# Fitting a minibinder to the toxin PasT

The target is the ribosome association toxin PasT (RatA), from the RatAB toxin-antitoxin module of Rhodococcus. The sequence used may cover just one domain.

Target sequence: MPVMIIEREIEHAHAHEVYERIADVESYPTVAASILQVQVTDRDGDRCTSHWDVAFRGGILRWVESDEFDRVNLRSTFEQVDGDLAAFRGSWSVQDLEPGVRITFTAEFDLGMPSLAAMLDPVAERALRANITELIDAFSSEQPSAGRLVAADSTGKGQ

Starting minibinder, 83 residues: NEEEVREFIKFIKKLLKTATGEDKAKLKELLNIAEEYLNDNGTPNAEVITDPDFLEEFFVLLVRAQRRRRRRERRRRRRRRAR

In silico complex, binder last:
């Protein structure tokens, strides 16, 4: 089962603010074009169930996952409970670097087609990496999502 | 390599047994490309089969086929329980 790790360091960011953007999963469609819909159906404290529609190359992946949020350690975990993959699980973490933060995303997946895994696993990893990179770019560039196009106009020289 | 293309062809033919409409047409196109590789060893067609964009299209078709299979299995379970 392939494991993917993506890390990004952000010099001008606050750890709790970045974490809250990561935890606000229903906002993802507003900041990442490949994420079509996220709907939370249950919330119970630090846990929720969420439903995902994610685009890739003219297709849609759909799944339901269980999410757990740890605001003390700035970590979250997710695991697919039903959906298009055989298995999909991962975690987010935010580390305070003082100054700045480090975002770490880790995931593992199983497509459920072992005879095609060597051929298709790199394809799935490329797509997931693109989606996660898009999210991390959004989390790195602005707070909160009050009009992404306006923020993009104002960031060119003020960094 | 050639062995991987033969496994790819087997899987396409398996999917074609139940494919309909536009998905069937896309699978036939992918099958033609893979079979051309086997007939003309070492051609640019080998680069197409290993191209990530080509494999992503194939992956989409696989996901659709598996989703349809899960829907059929759920319907069969409901019918058995209803009787």
């Amino acid at each position: 089962m392939p494991v993917m790790i993506i890390e990004r360091e952000i010099e001008h960011a606050h750890a709790h603010e970045v974490y809250e953007r990561i935890a606000d999963v229903e906002s993802y469609p507003t900041v990442a074009a490949s994420i079509l819909q996220v709907q939370v159906t249950d919330r119970d404290g630090d846990r929720c169930t969420s439903h995902w529609d994610v685009a890739f190359r003219g297709g849609i992946l759909r799944w339901v996952e269980s999410d757990e949020f740890d605001r003390v350690n700035l970590r979250s975990t997710f695991e697919q409970v039903d959906g298009d993959l055989a298995a999909f699980r991962g975690s987010w973490s935010v580390q305070d670097l003082e100054p700045g933060v480090r975002i770490t995303f880790t995931a593992e997946f199983d497509l459920g087609m072992p005879s095609l895994a060597a051929m298709l696993d790199p394809v799935a990893e490329r797509a997931l990496r693109a989606n996660i990179t898009e999210l991390i770019d959004a989390f790195s560039s602005e707070q909160p999502s009050a009009g992404r196009l306006v923020a993009a106009d104002s960031t060119g020289k003020g960094q | 390599n050639e062995e991987e293309v033969r496994e790819f062809i087997k899987f396409i033919k398996k999917l074609l047994k139940t494919a309909t409409g536009e998905d069937k047409a896309k699978l036939k196109e992918l099958l033609n490309i893979a079979e051309e590789y086997l007939n003309d060893n070492g051609t640019p067609n080998a680069e197409v089969i290993t191209d990530p964009d080509f494999l992503e299209e194939f992956f989409v078709l696989l996901v659709r086929a598996q989703r349809r299979r899960r829907r059929r299995e759920r319907r069969r379970r409901r019918r058995r329980r209803a009787r």

The site on the target includes a largely hydrophobic helical stretch carrying L116, M119, L120 and V123, the loop just before it, and strands and loops around F56, R57, L61 and D84. The binder meets it mainly with helix 4, helped by helix 1.

All structures and outcomes here come from computer prediction, with nothing measured at the bench. Each round makes one change to the parent, the best design so far, and is judged against it.

## Helix 4 and the hydrophobic surface

Problem: The binder's V60, in helix 4, rests against target F56 and G59. What does V60N do in round 1?

Solution: It is predicted to be tolerated, and the parent stays. N60 still touches F56 and hydrogen-bonds to the backbone of target F56 and R57, while binder R70 reaches target G83. Accessible backbone probably lets a polar amide substitute for valine.

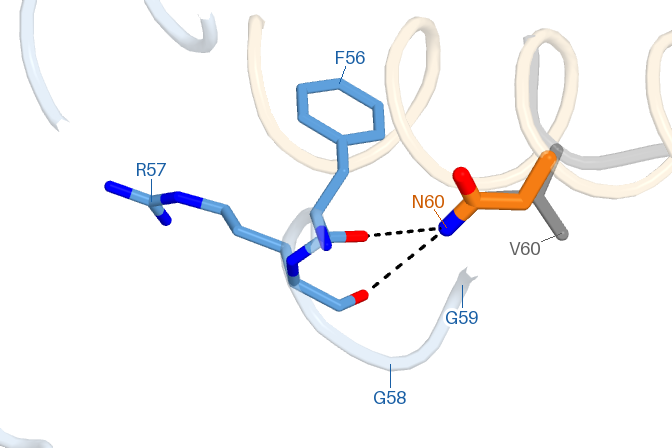
V60N beside target F56, R57, G58 and G59, with the old side chain gray, the new one orange and target residues blue. Throughout, dashed lines are the polar contacts of just the one model drawn; the discussion ignores those that don't recur across predictions.

Problem: Binder L55 lies against target M119 and V123. How does the shorter side chain of L55A fare in round 2?

Solution: The predicted effect is negative, so leucine stays. The variant has no reliable placement on the target, leaving its contacts unknown. A lone methyl group probably cannot cover the hydrophobic surface that leucine reaches.

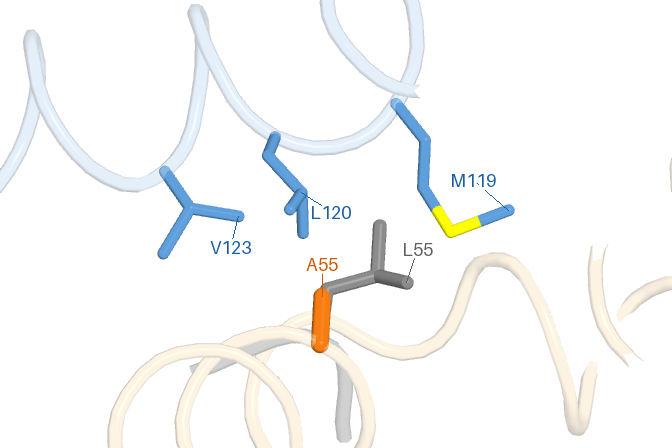
L55A with target M119, L120 and V123.

Problem: Binder F59 sits among target F56, L61, L111 and L120. What happens when round 3 enlarges its ring with F59W?

Solution: The score is about level, and the parent is kept. W59 trades L120 for A124 and holds its other partners. Binder F11 also reaches target M113, and binder R64 hydrogen-bonds to the backbone of target G58. The pocket seems to accept either aromatic.

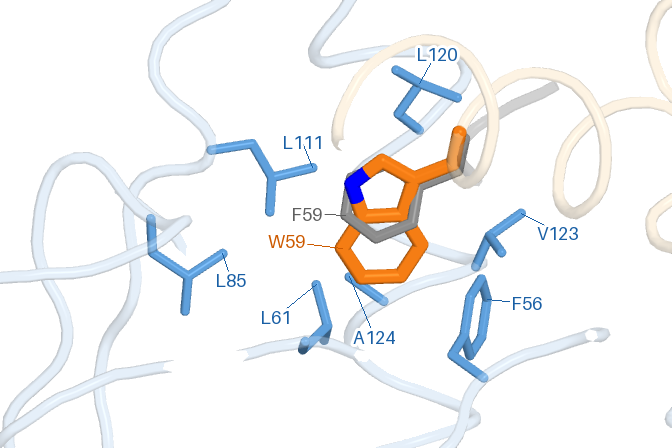
F59W with target F56, L61, L111, L120 and A124 among its neighbors.

## Helix 1 and the charged rim

Problem: In helix 1, binder E4 only grazes target M119. Does removing its charge with E4Q matter in round 4?

Solution: The predicted effect is neutral, so E4 remains. Q4 settles against M119, and binder F11 picks up target M113. These added contacts apparently count for little.

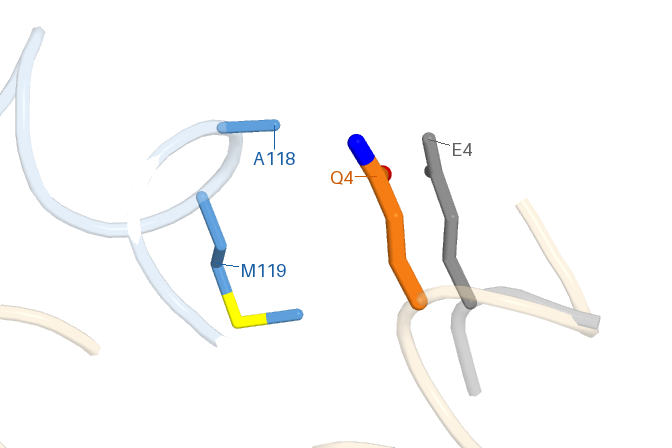
E4Q near target A118 and M119.

Problem: In helix 4, binder D53 leans on target R57 and forms a salt bridge with it. What comes of lengthening the acid with D53E in round 5?

Solution: The change is predicted to be tolerated but is not adopted. E53 keeps the salt bridge without the close packing, suggesting that either acid can reach the flexible arginine.

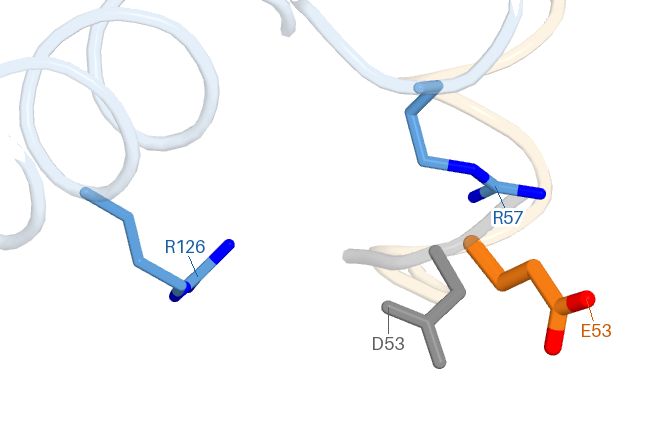
D53E with target R57 and R126.

Problem: Binder F11, in helix 1, touches target L116. How does the added hydroxyl of F11Y play out in round 6?

Solution: The score hardly moves, and phenylalanine stays. Y11 also touches L116, presumably because the ring does the same job in this parent.

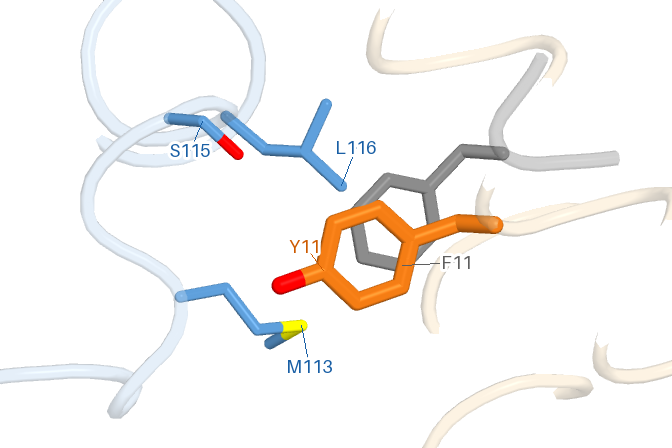
F11Y with target M113, S115 and L116.

Problem: Binder E57, in helix 4, has no lasting contact with the target. What follows from E57N in round 7?

Solution: The predicted effect is strongly positive, and this design becomes the parent. N57 lies against target R57. Binder F59 gains target V123 and A124, and binder F11 gains M113. Meanwhile, binder F58 leaves target L116 and L120, and binder V63 leaves L61. Such scattered differences suggest that the small neutral amide lets the helix seat differently.

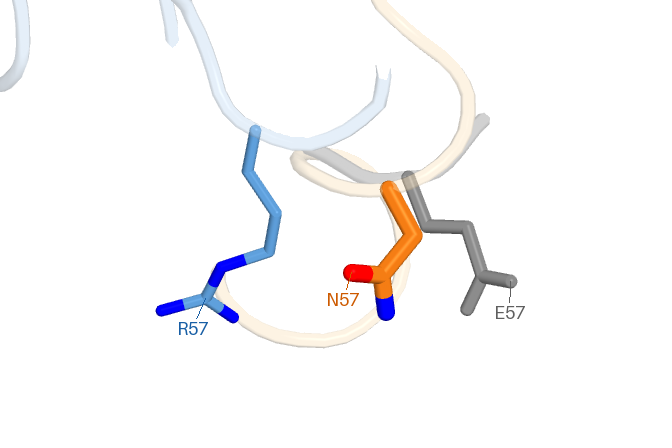
Binder E57N beside target R57.

Problem: Binder F11 now touches both M113 and L116 of the target. What does F11Y do on this parent in round 8?

Solution: It is far inferior by the score and is dropped. Y11 keeps both partners, but binder F8 loses target L116, and binder D53 and E56 lose salt bridges to target R126. The F58 and V63 contacts shed in round 7 return. Tyrosine may disturb the new seating, showing that a change tolerated in one parent can be costly in another.

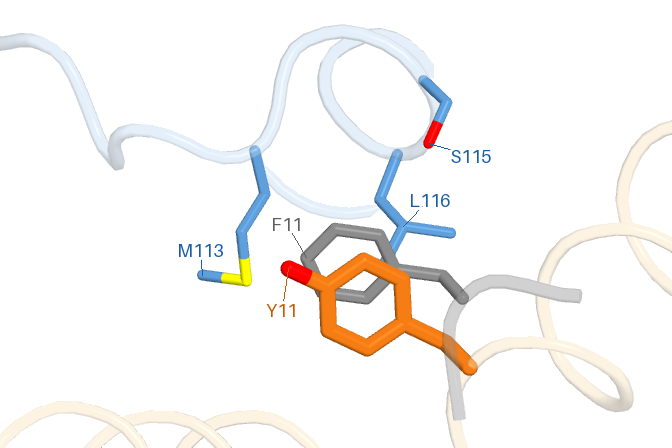
F11Y on the N57 parent, with target M113, S115 and L116.

## Around target R57

Problem: Binder N57 rests on target R57. How does round 9 turn out when N57D places a negative charge there?

Solution: The change is predicted to be very damaging, so asparagine stays. D57 does form a salt bridge with R57, but binder D53 loses target R126, and binder F59 loses V123 and A124. The old F58 and V63 contacts return again. Both acids trail asparagine here, suggesting that negative charge favors the earlier seating despite the neighboring arginine.

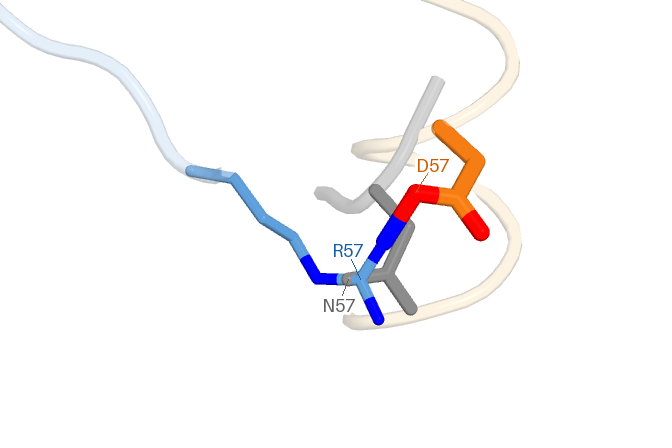
Binder N57D beside target R57.

Problem: Binder E56 touches target R57 and V123 and forms salt bridges with R57 and R126. What does reversing its charge with E56R do in round 10?

Solution: The predicted effect is negligible, and the parent stands. R56 still lies against R57 and V123, despite the like charge nearby. Binder N57 gains a hydrogen bond to R57, while binder D53 loses target R126 and binder L55 loses V123. Packing by a long side chain may matter more here than charge.

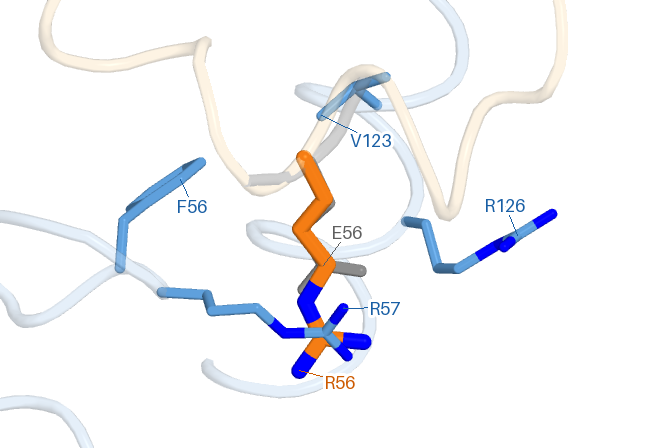
Binder E56R with target F56, R57, V123 and R126.

## Facing target L116 and M119

Problem: Binder F8, in helix 1, spans target L116 and M119. How does the flexible side chain of F8M compare in round 11?

Solution: It is inferior by the score, so F8 is retained. M8 touches only M119. Binder E4 loses its contact with M119, while binder E7 meets target S115. Methionine seems less able to bridge the two hydrophobic partners.

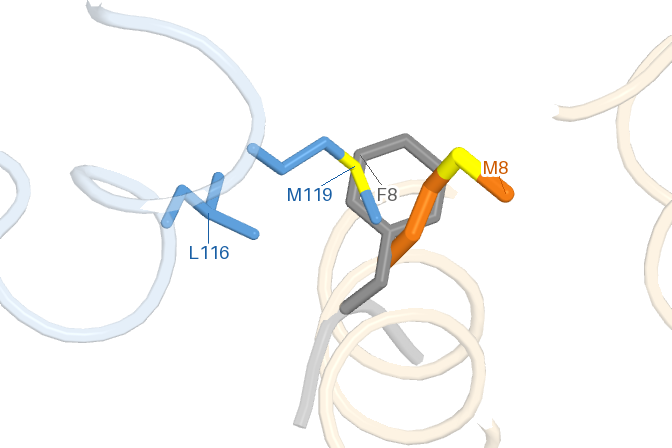
F8M with target L116 and M119.

Problem: In helix 4, binder L55 now contacts target M119, L120 and V123. What is the result of L55E in round 12?

Solution: The predicted effect is strongly negative, and the change is discarded. As with alanine, no trustworthy bound arrangement emerges. Burying a carboxylate among nonpolar side chains is probably costly, and both results suggest a need for hydrophobic bulk.

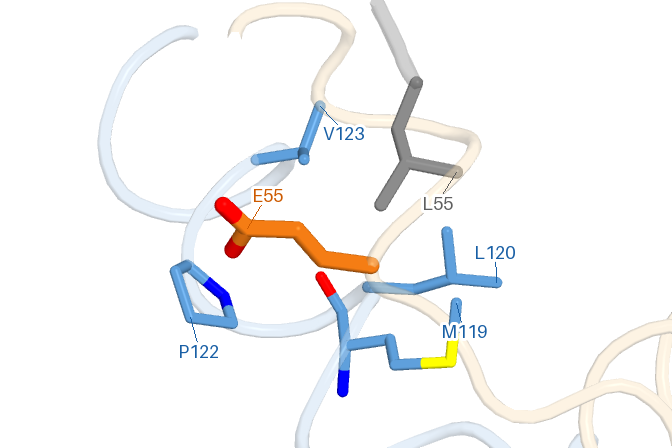
L55E laid onto the parent's pose, with target M119, L120, P122 and V123.

## The loop at target M113 and nearby contacts

Problem: Binder Q66, in helix 4, touches target G112 and M113 and hydrogen-bonds to the G112 backbone. What does shortening it with Q66N do in round 13?

Solution: The change is predicted to be advantageous and gives the new parent. N66 keeps the hydrogen bond and the M113 contact but no longer packs against G112. The shorter amide may make the same bond with less crowding, though the contacts alone do not establish why it helps.

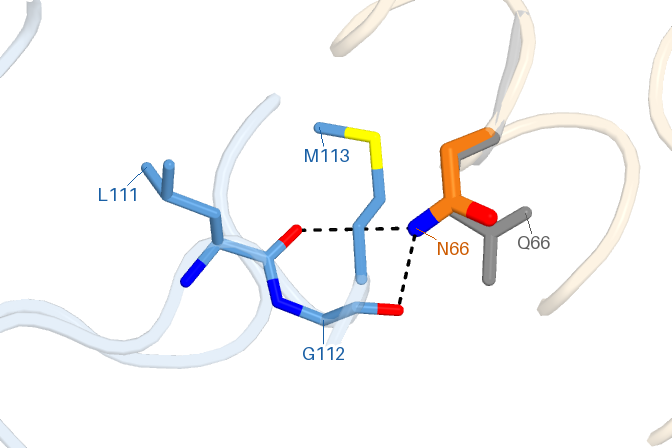
Q66N with target L111, G112 and M113.

Problem: Binder F11 still lies against target M113 and L116. In round 14, what happens when F11Q replaces the ring with an amide?

Solution: The score is essentially unchanged, and F11 stays. Q11 keeps both partners, binder E7 meets target S115, and binder L62 loses M113. A ring therefore seems optional, and polarity alone is unlikely to explain tyrosine's result in round 8.

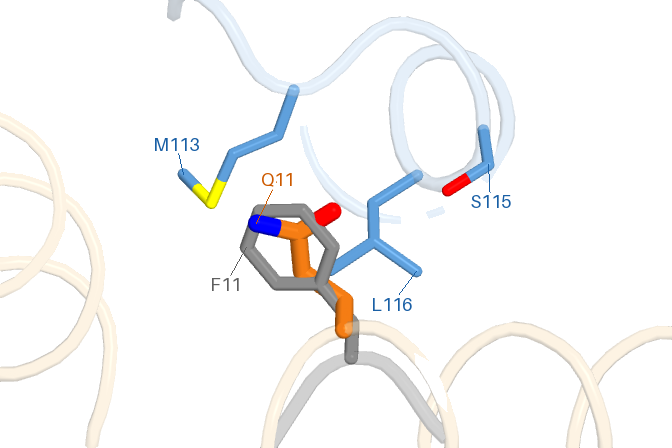
F11Q with target M113, S115 and L116.

Problem: Binder R64, in helix 4, makes no consistent contact with the target. How does R64K, which keeps the charge, fare in round 15?

Solution: It is far inferior by the score, so arginine remains. K64 also lacks a steady partner. Binder D53 exchanges its R126 salt bridge and R57 backbone hydrogen bond for a salt bridge to target R57. Binder N57 loses R57, and binder F58 returns to target L116 and L120. This resembles the earlier seating, but the contacts do not explain why lysine brings it about.

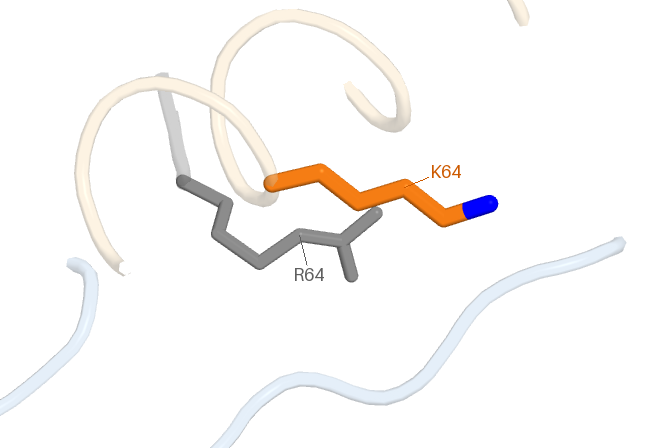
R64K, with no target residue close enough to be drawn.

Problem: Binder F8 continues to span target L116 and M119. What does a hydroxyl on its ring, F8Y, do in round 16?

Solution: The predicted effect is negative, and the parent is kept. Y8 touches only L116, and binder E4 again loses M119. Methionine and tyrosine each hold just one partner, suggesting that phenylalanine's shape suits the pair.

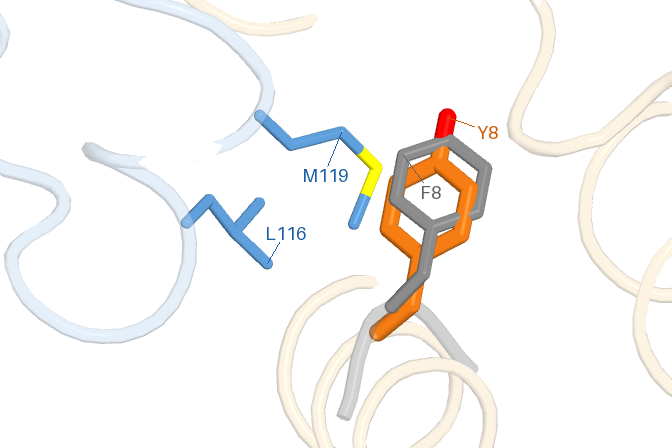
F8Y with target L116 and M119.

## The whole interface

The best design carries E57N/Q66N. It is far superior to the start by the score, and its interface is predicted with confidence.

Final sequence: NEEEVREFIKFIKKLLKTATGEDKAKLKELLNIAEEYLNDNGTPNAEVITDPDFLENFFVLLVRANRRRRRRERRRRRRRRAR

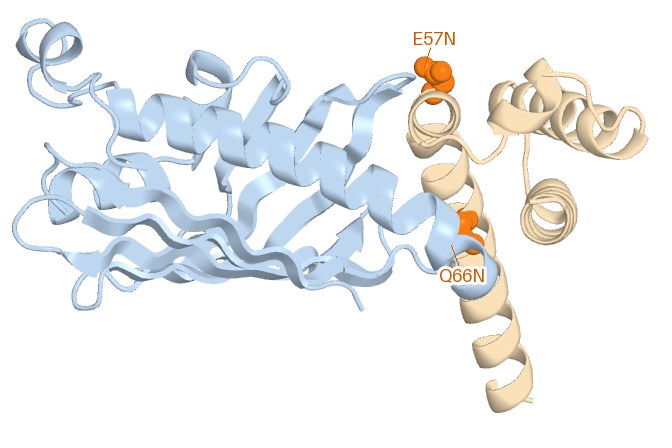
The final complex, with the target pale blue, the binder pale orange and side chains that differ from the start as orange spheres.

The predictions favor a hydrophobic center, with binder L55 against target M119, L120 and V123, F8 across L116 and M119, and an aromatic at 59 beside target F56, L61 and L111. They also favor small neutral amides at binder 57, against target R57, and at 66, bonding to the G112 backbone. Binder R67 pairs with target D82 and D84, though no round tests it.

Binder positions 4, 53, 56 and 60 accept the alternatives tried, and position 11 accepts glutamine. The predictions argue against alanine or glutamate at 55, methionine or tyrosine at 8, and acids at 57. With N57 in place, they also disfavor tyrosine at 11 and lysine at 64. Above all, they favor preserving the seating that comes with N57 over adding a salt bridge for its own sake.